Edits to an antibody Fv against a bacterial heme-binding protein

Our target is a bacterial heme-binding protein: MNLELALRMCEASVKQAGREGALISVAVVDAGGHLVAFQRMDGSEIAGPALAPGKAYTAVAHRMSTADLAPLVAPGGELYGLAGDRYVCFGGGIPLRDSGEGRRVVGAVGVSGGTVAQDVACAEAAASLWDGG

We start from this antibody Fv: VH: QVQLVQSGAEVKKPGSSVKVSCKASGYNIAAFTMSWVRQAPGQGLEYLGYIWQNAGLINYNDKFKGRVTITADKSTSTAYMELSSLRSEDTAVYYCARPWTPQSQSGLAVWGQGTMVTVSS VL: DVVMTQSPLSLPVTLGQPASISCRSSQSVLNSSGINYLYWFQQRPGQSPRRLIYKGSNRDSGVPDRFSGSGSGTDFTLKISRVEAEDVGVYYCMQDYGLSETFGQGTKLEIK

Backbone model:
Amino acid sequence: MNLELALRMCEASVKQAGREGALISVAVVDAGGHLVAFQRMDGSEIAGPALAPGKAYTAVAHRMSTADLAPLVAPGGELYGLAGDRYVCFGGGIPLRDSGEGRRVVGAVGVSGGTVAQDVACAEAAASLWDGG
Amino acid sequence: QVQLVQSGAEVKKPGSSVKVSCKASGYNIAAFTMSWVRQAPGQGLEYLGYIWQNAGLINYNDKFKGRVTITADKSTSTAYMELSSLRSEDTAVYYCARPWTPQSQSGLAVWGQGTMVTVSS
Amino acid sequence: DVVMTQSPLSLPVTLGQPASISCRSSQSVLNSSGINYLYWFQQRPGQSPRRLIYKGSNRDSGVPDRFSGSGSGTDFTLKISRVEAEDVGVYYCMQDYGLSETFGQGTKLEIK
């Protein structure tokens, strides 16, 4: 993960937000969960700067999309209580995996500001630029 | 109705610059992407770049090596594409194009009429 | 960049007969919600391009129903069920997934 690619990922996500009719924040993190790039569309909700990096962190920390994590942390789920203060466990966070045998998570993208489905679509547009390393 | 009207044909010398305008009506041009595409005589379509002013987002095709500049003026509802250091292979029809409606019908749904730019010595 | 490859590049067709144009992308243009960011355009001689099909298979308003788009992921097809004289022109596929917008080379449709 490098800054040039992370900035292009943010741009792809913002372009997708236009297709969705949504106003978003997008964050890209490295394998350690450290922020590499962040973009916030004008007029997007003020929660986005917290939620988008949080979704990206959650995706890299748990090595799974926050959409897949959401049912596990819901009441009755295996991981009920996991969310706590540290994790954002609803859709819009997507891990980036290398092409190696272990499929290691080397970063993540997180998007917030639209509906959950719109956030996922915008995160997927960013992730589409990741080719496995 | 949404309409894109481009500036007239231009004849330019190699090494000079051209700035093509695209006046939009029927919508707020800052809210959506405006893309630029060119077509050399007898050739296919080639993407140049886009601007989305409200997002602060501008992207260019790397092939043009920093020769293209895309801007928009919300107050006059006009987008611009400037190509510098012109070469004979830049002879083409230049089009502006945009998405269909504000409800995110993506792609290049509405096209300008095209602007012929001829580069000759 | 995503490379879009069309075949055939030249398509002579007898009036009233079907025509089929293939488009292959070097990367999938399908997202997890089942949306294909793939488009078909028609350019009649001397005219600006006109969009026919958006998001893989949806016909734009005013496009005759003899035009149809199909396929998913990396392989797409534009079909014309019965070619008419007005269908002469060049057909392009395009993708706009992510940042890039890339076109196929074009398929020139001619009447035999």

The site is mostly helical. Target Lys15 lies against heavy-chain Tyr50, Trp52 and Leu57, target Arg19 hydrogen-bonds to the light-chain CDR3 backbone, and target Glu124 to light-chain Ser32. Numbering is sequential along each chain, and residues without a chain label belong to the target. Nothing here has been measured: every structure and outcome is computed.

1. Light-chain Tyr37 to Asn gives a variant predicted to bind worse than the starting design. The tyrosine hydrogen-bonds to Gln16 and rests against Arg19. Asparagine is probably too short to do both, though the variant cannot be placed reliably enough to tell.

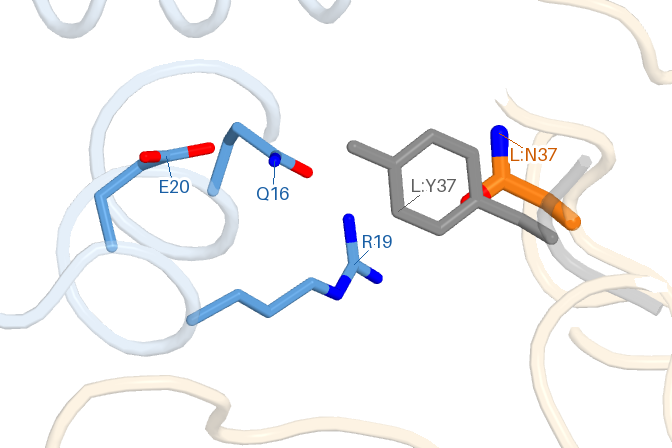
Light-chain Tyr37 to Asn, laid onto the earlier pose, with the old side chain gray, the new one orange, and target Gln16, Arg19 and Glu20 blue. Dashes in these pictures mark polar contacts in a single prediction; the text goes by what most predictions agree on, which may be fewer bonds.

2. Upon changing heavy-chain Gln103 to Lys, the modelled complex forms more readily. In CDR3, the glutamine has no lasting contact, while the lysine grazes Arg19, Glu20 and Gly21. Attraction to Glu20 may outweigh the packing that heavy-chain CDR2 loses at Val14 and Lys15. This becomes the running best.

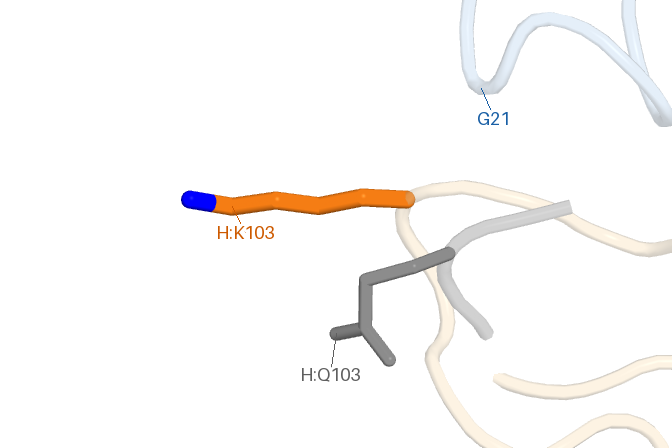
Heavy-chain Gln103 to Lys, with target Gly21.

3. With heavy-chain Ser104 to Thr, the Fv is expected to bind less tightly. The serine brushes Gly18 and Arg19, the threonine only Arg19, and heavy-chain Tyr50 comes away from Lys15. Perhaps the branched side chain disturbs the loop.

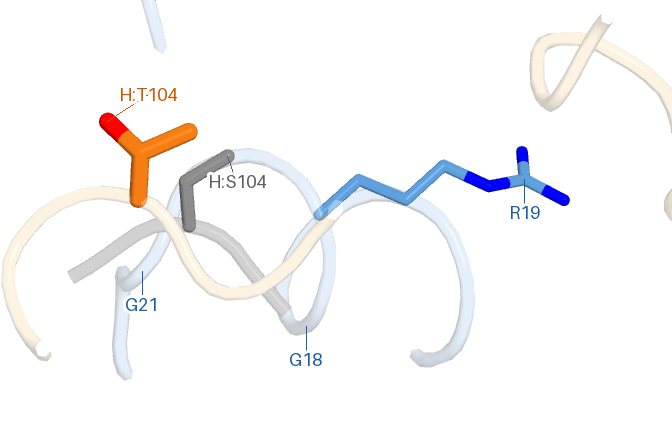
Heavy-chain Ser104 to Thr, with target Gly18, Arg19 and Gly21.

4. By the model's reckoning, the heavy-chain Ser106 to Thr variant is about as good a binder as the running best. Both residues lie against Arg19, so the extra methyl appears to fit without adding anything. We keep serine.

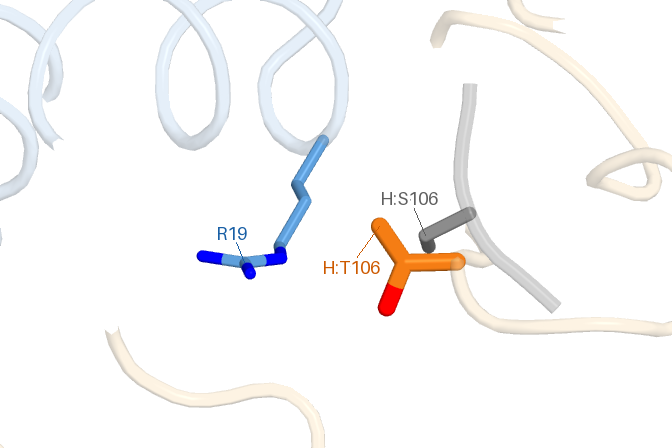
Heavy-chain Ser106 to Thr, with target Arg19.

5. The bottom line on heavy-chain Ser104 to Asp is greatly improved predicted binding. Like serine, aspartate only skims Gly18 and Arg19, so its direct contacts do not explain the gain, though its negative charge may suit the neighborhood of Lys15 and Arg19. Heavy-chain Trp52 regains Val14, and heavy-chain Leu57 regains Lys15. The salt bridge to Lys15 passes from light-chain Glu101 to light-chain Asp96, and light-chain Leu99 loses its backbone hydrogen bond to that lysine. We carry this edit forward.

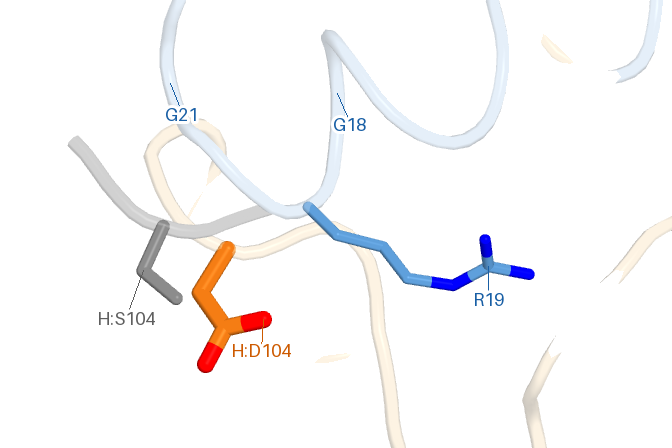
Heavy-chain Ser104 to Asp, with target Gly18, Arg19 and Gly21.

6. The heavy-chain Ile58 to Leu edit seems to make little difference in the prediction. This CDR2 isoleucine just reaches Glu11, and leucine has no consistent contact, which suggests a peripheral position. Isoleucine stays.

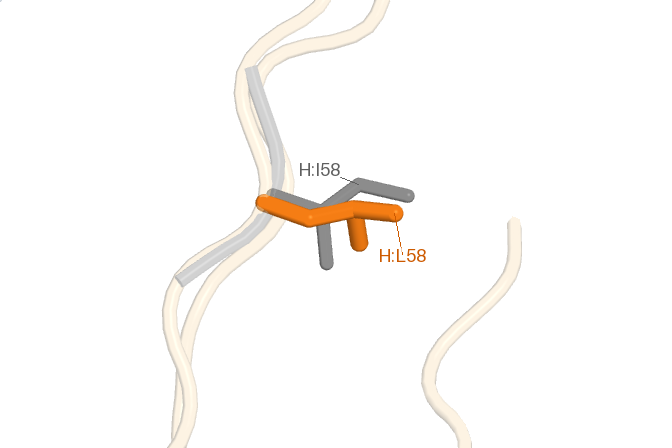
Heavy-chain Ile58 to Leu, with no target residue near enough to draw.

7. According to the prediction, the heavy-chain Asp104 to Glu variant binds worse than the running best. The charge and the faint contacts with Gly18 and Arg19 are unchanged. The light chain gains hydrogen bonds to Glu20 and Arg19, but light-chain Leu99 leaves Glu11. Charge alone is apparently not enough, and the shorter acid may position it better.

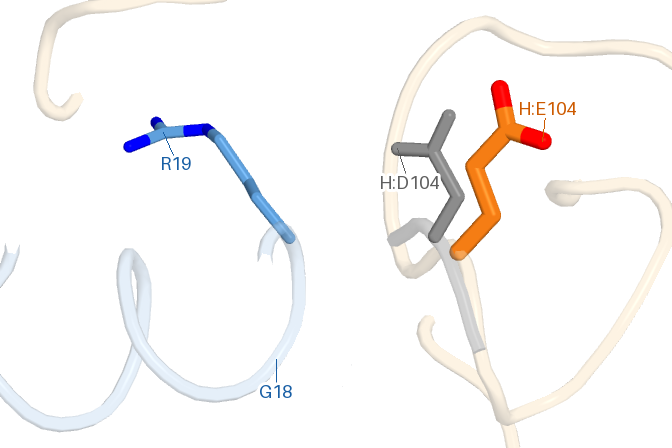
Heavy-chain Asp104 to Glu, with target Gly18 and Arg19.

8. Upon changing light-chain Gly98 to Gln, the complex is predicted to form less readily. This CDR3 position keeps its backbone hydrogen bond to Arg19 and adds one to Lys15, while light-chain Tyr97 gains one to Arg19. Those contacts do not explain a loss. The loop may need a backbone shape that glycine adopts more easily.

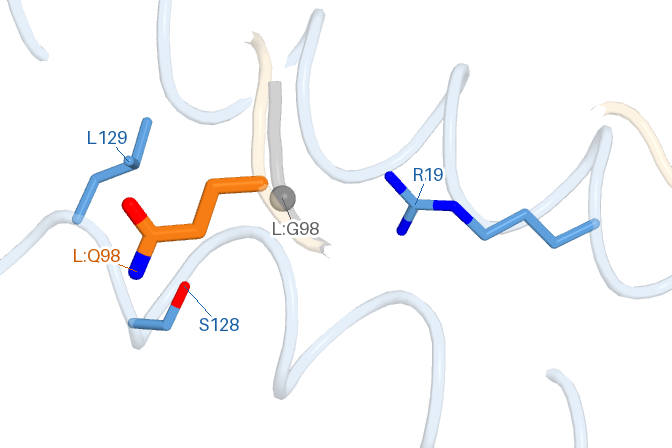
Light-chain Gly98 to Gln, with target Arg19, Ser128 and Leu129.

9. With light-chain Tyr97 to Ser, the Fv is expected to bind about as tightly. The tyrosine lightly touches Gln16 and Arg19, whereas the serine bonds to Arg19 through its backbone. New hydrogen bonds elsewhere, to Lys15 and Glu20, may help offset the missing ring. We keep tyrosine.

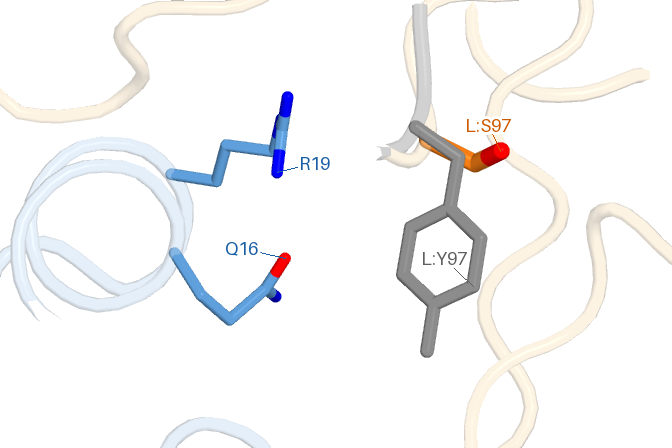
Light-chain Tyr97 to Ser, with target Gln16 and Arg19.

10. By the model's reckoning, the light-chain Gly98 to Trp variant is a far weaker binder than the running best. Its backbone hydrogen bond moves from Arg19 to Lys15, it settles against Ser128, and both neighbors gain backbone bonds. As with glutamine, added contacts bring no benefit, which again points to a need for glycine's flexibility or small size.

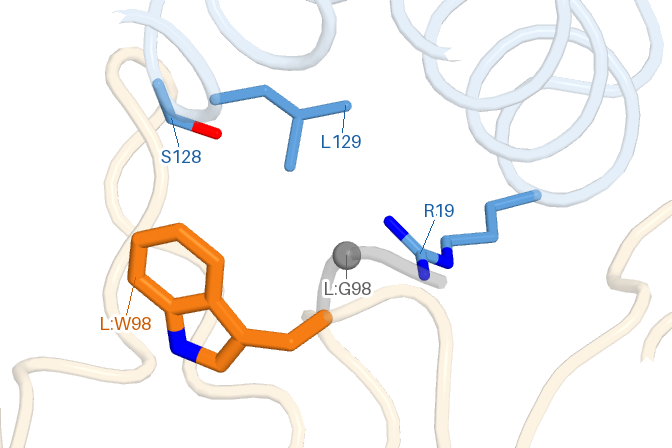
Light-chain Gly98 to Trp, with target Arg19, Ser128 and Leu129.

11. For heavy-chain Thr33 to Arg, the computed verdict is poorer binding. Both residues lean on Lys15 from CDR1, but arginine brings a positive charge close to Lys15 and Arg19, making repulsion the likely cause. Among other light-chain rearrangements, the backbone bond of light-chain Gly98 switches from Arg19 to Lys15.

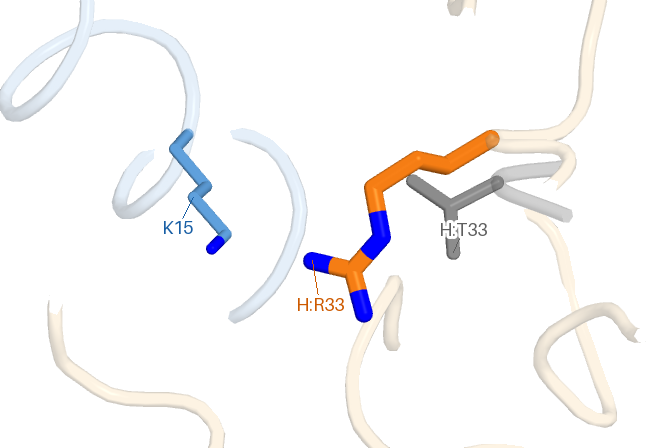
Heavy-chain Thr33 to Arg, with target Lys15.

12. The light-chain Asn31 to His edit seems to hurt predicted binding badly. This CDR1 asparagine sits loosely among Gln16, Glu20 and Ala121. Histidine presses against Ala121 and hydrogen-bonds to its backbone, so the contacts offer no clear reason. A ring may fit this space awkwardly.

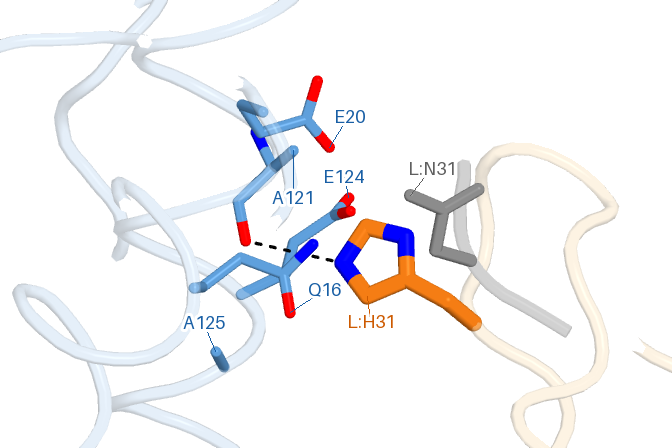
Light-chain Asn31 to His, with target Gln16, Glu20, Ala121, Glu124 and Ala125.

13. According to the prediction, the heavy-chain Gln105 to Tyr variant binds far worse than the running best. The glutamine lies against Gly18, where the lack of a side chain allows a close approach, and their backbones share a hydrogen bond. Tyrosine sits on Glu20 and Gly21 instead, and the Fv shifts. Heavy-chain CDR2 gains new contacts but gives up packing at Glu11, Val14 and Lys15. The ring is plausibly too bulky for the original fit.

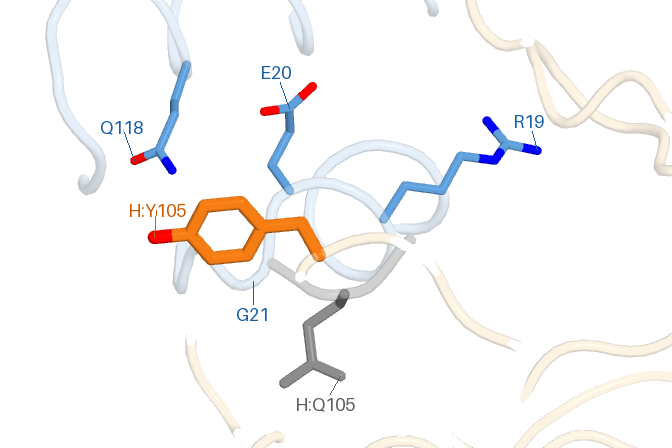
Heavy-chain Gln105 to Tyr, with the old binder laid onto the new pose beside target Arg19, Glu20, Gly21 and Gln118.

14. Upon changing heavy-chain Trp52 to Leu, the modelled complex forms far less readily. The tryptophan covers a nonpolar patch made of Val14, Gly18 and Met41. Leucine is also hydrophobic but probably cannot span that surface. The variant's placement is too uncertain for us to read its contacts.

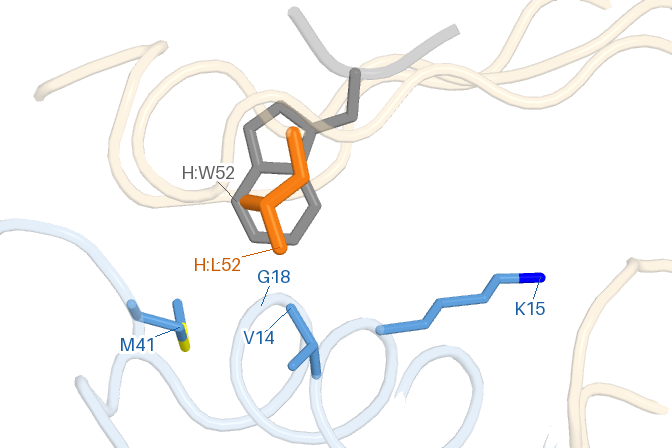
Heavy-chain Trp52 to Leu, with target Val14, Lys15, Gly18 and Met41.

15. With light-chain Asp96 to Ala, the Fv is expected to bind much less tightly. The aspartate forms salt bridges with Lys15 and Arg19. Alanine keeps the backbone bond to Arg19 and rests against it, but cannot balance either charge. The Fv moves, and heavy-chain Trp52 slides off Val14 onto Gly21 and Leu23, suggesting that the acid helps anchor the whole arrangement.

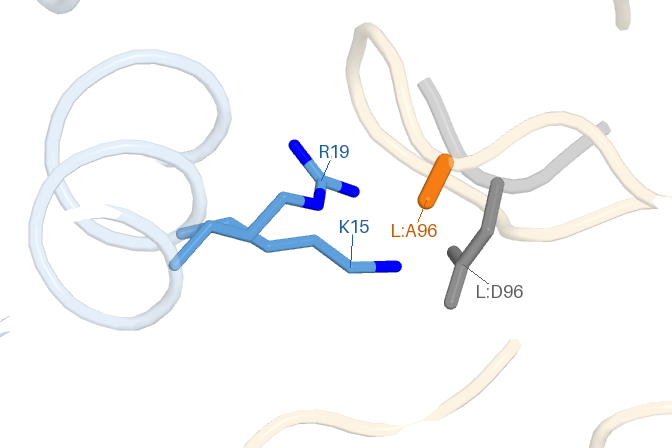
Light-chain Asp96 to Ala, with target Lys15 and Arg19.

16. By the model's reckoning, the light-chain Ser33 to Asn variant is a stronger binder than the running best. Serine makes no stable contact, while the longer amide hydrogen-bonds to Glu20. Nearby, light-chain Asn31 now nestles against Ala121 and bonds to its backbone and to Glu124, so the edit may help seat the whole loop. We carry it forward.

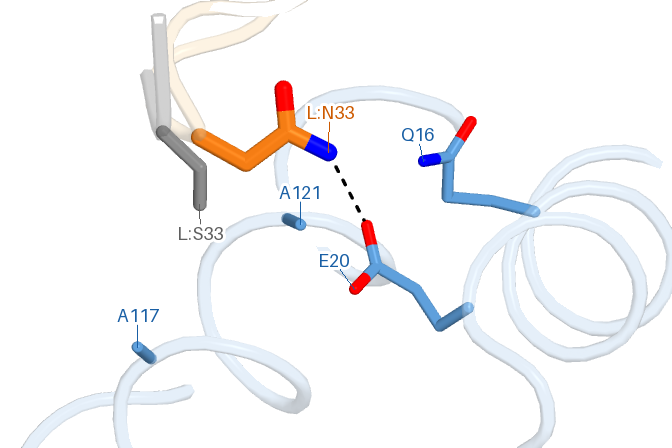
Light-chain Ser33 to Asn, with target Gln16, Glu20, Ala117 and Ala121.

17. The bottom line on light-chain Asn31 to Tyr is poorer predicted binding. The asparagine's hold on Ala121 and Glu124 disappears, and tyrosine finds no steady partner. Together with histidine, this suggests that the spot suits a compact amide better than a ring.

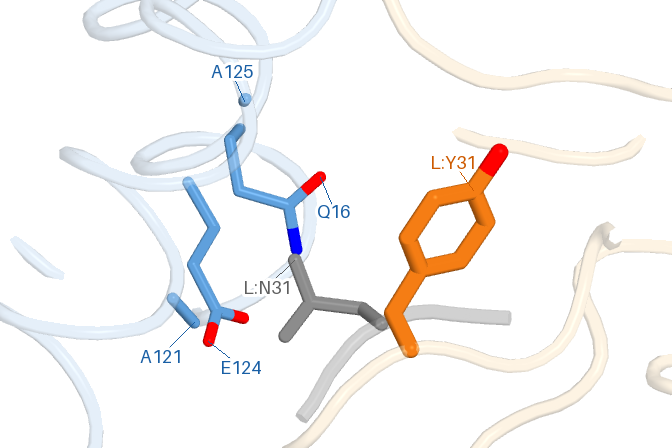
Light-chain Asn31 to Tyr, with target Gln16, Ala121, Glu124 and Ala125.

The overall best is variant 16, which is predicted to bind far better than the start and has a confidently modelled interface. It carries heavy-chain Gln103 to Lys, heavy-chain Ser104 to Asp and light-chain Ser33 to Asn.

Here is its sequence: VH: QVQLVQSGAEVKKPGSSVKVSCKASGYNIAAFTMSWVRQAPGQGLEYLGYIWQNAGLINYNDKFKGRVTITADKSTSTAYMELSSLRSEDTAVYYCARPWTPKDQSGLAVWGQGTMVTVSS VL: DVVMTQSPLSLPVTLGQPASISCRSSQSVLNSNGINYLYWFQQRPGQSPRRLIYKGSNRDSGVPDRFSGSGSGTDFTLKISRVEAEDVGVYYCMQDYGLSETFGQGTKLEIK

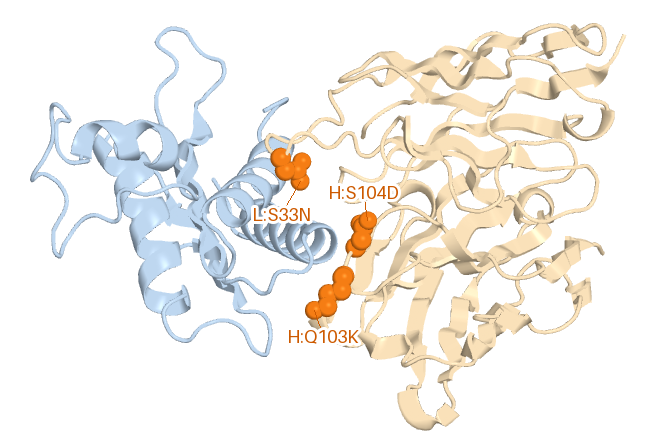
The final complex, with the target pale blue, the binder pale orange, and side chains that differ from the start as orange spheres.

So what does this target want? The predictions favor a broad aromatic side chain, heavy-chain Trp52, over Val14, Gly18 and Met41. They favor short acids near Lys15 and Arg19: light-chain Asp96 in a salt bridge, and heavy-chain Asp104 at looser range. Heavy-chain Lys103 and Gln105 pair backbone to backbone with target Gly21 and Gly18, respectively. Light-chain Asn31, Ser32, Asn33 and Tyr37 supply polar groups for hydrogen bonds around target Gln16, Glu20, Ala121 and Glu124.

The predictions also favor keeping glycine at light-chain position 98, and avoiding a positive charge at heavy-chain 33, rings at light-chain 31 or heavy-chain 105, and smaller replacements at heavy-chain 52 or light-chain 37 and 96. On this surface, fit and well-placed charge appear to matter more than simply adding contacts.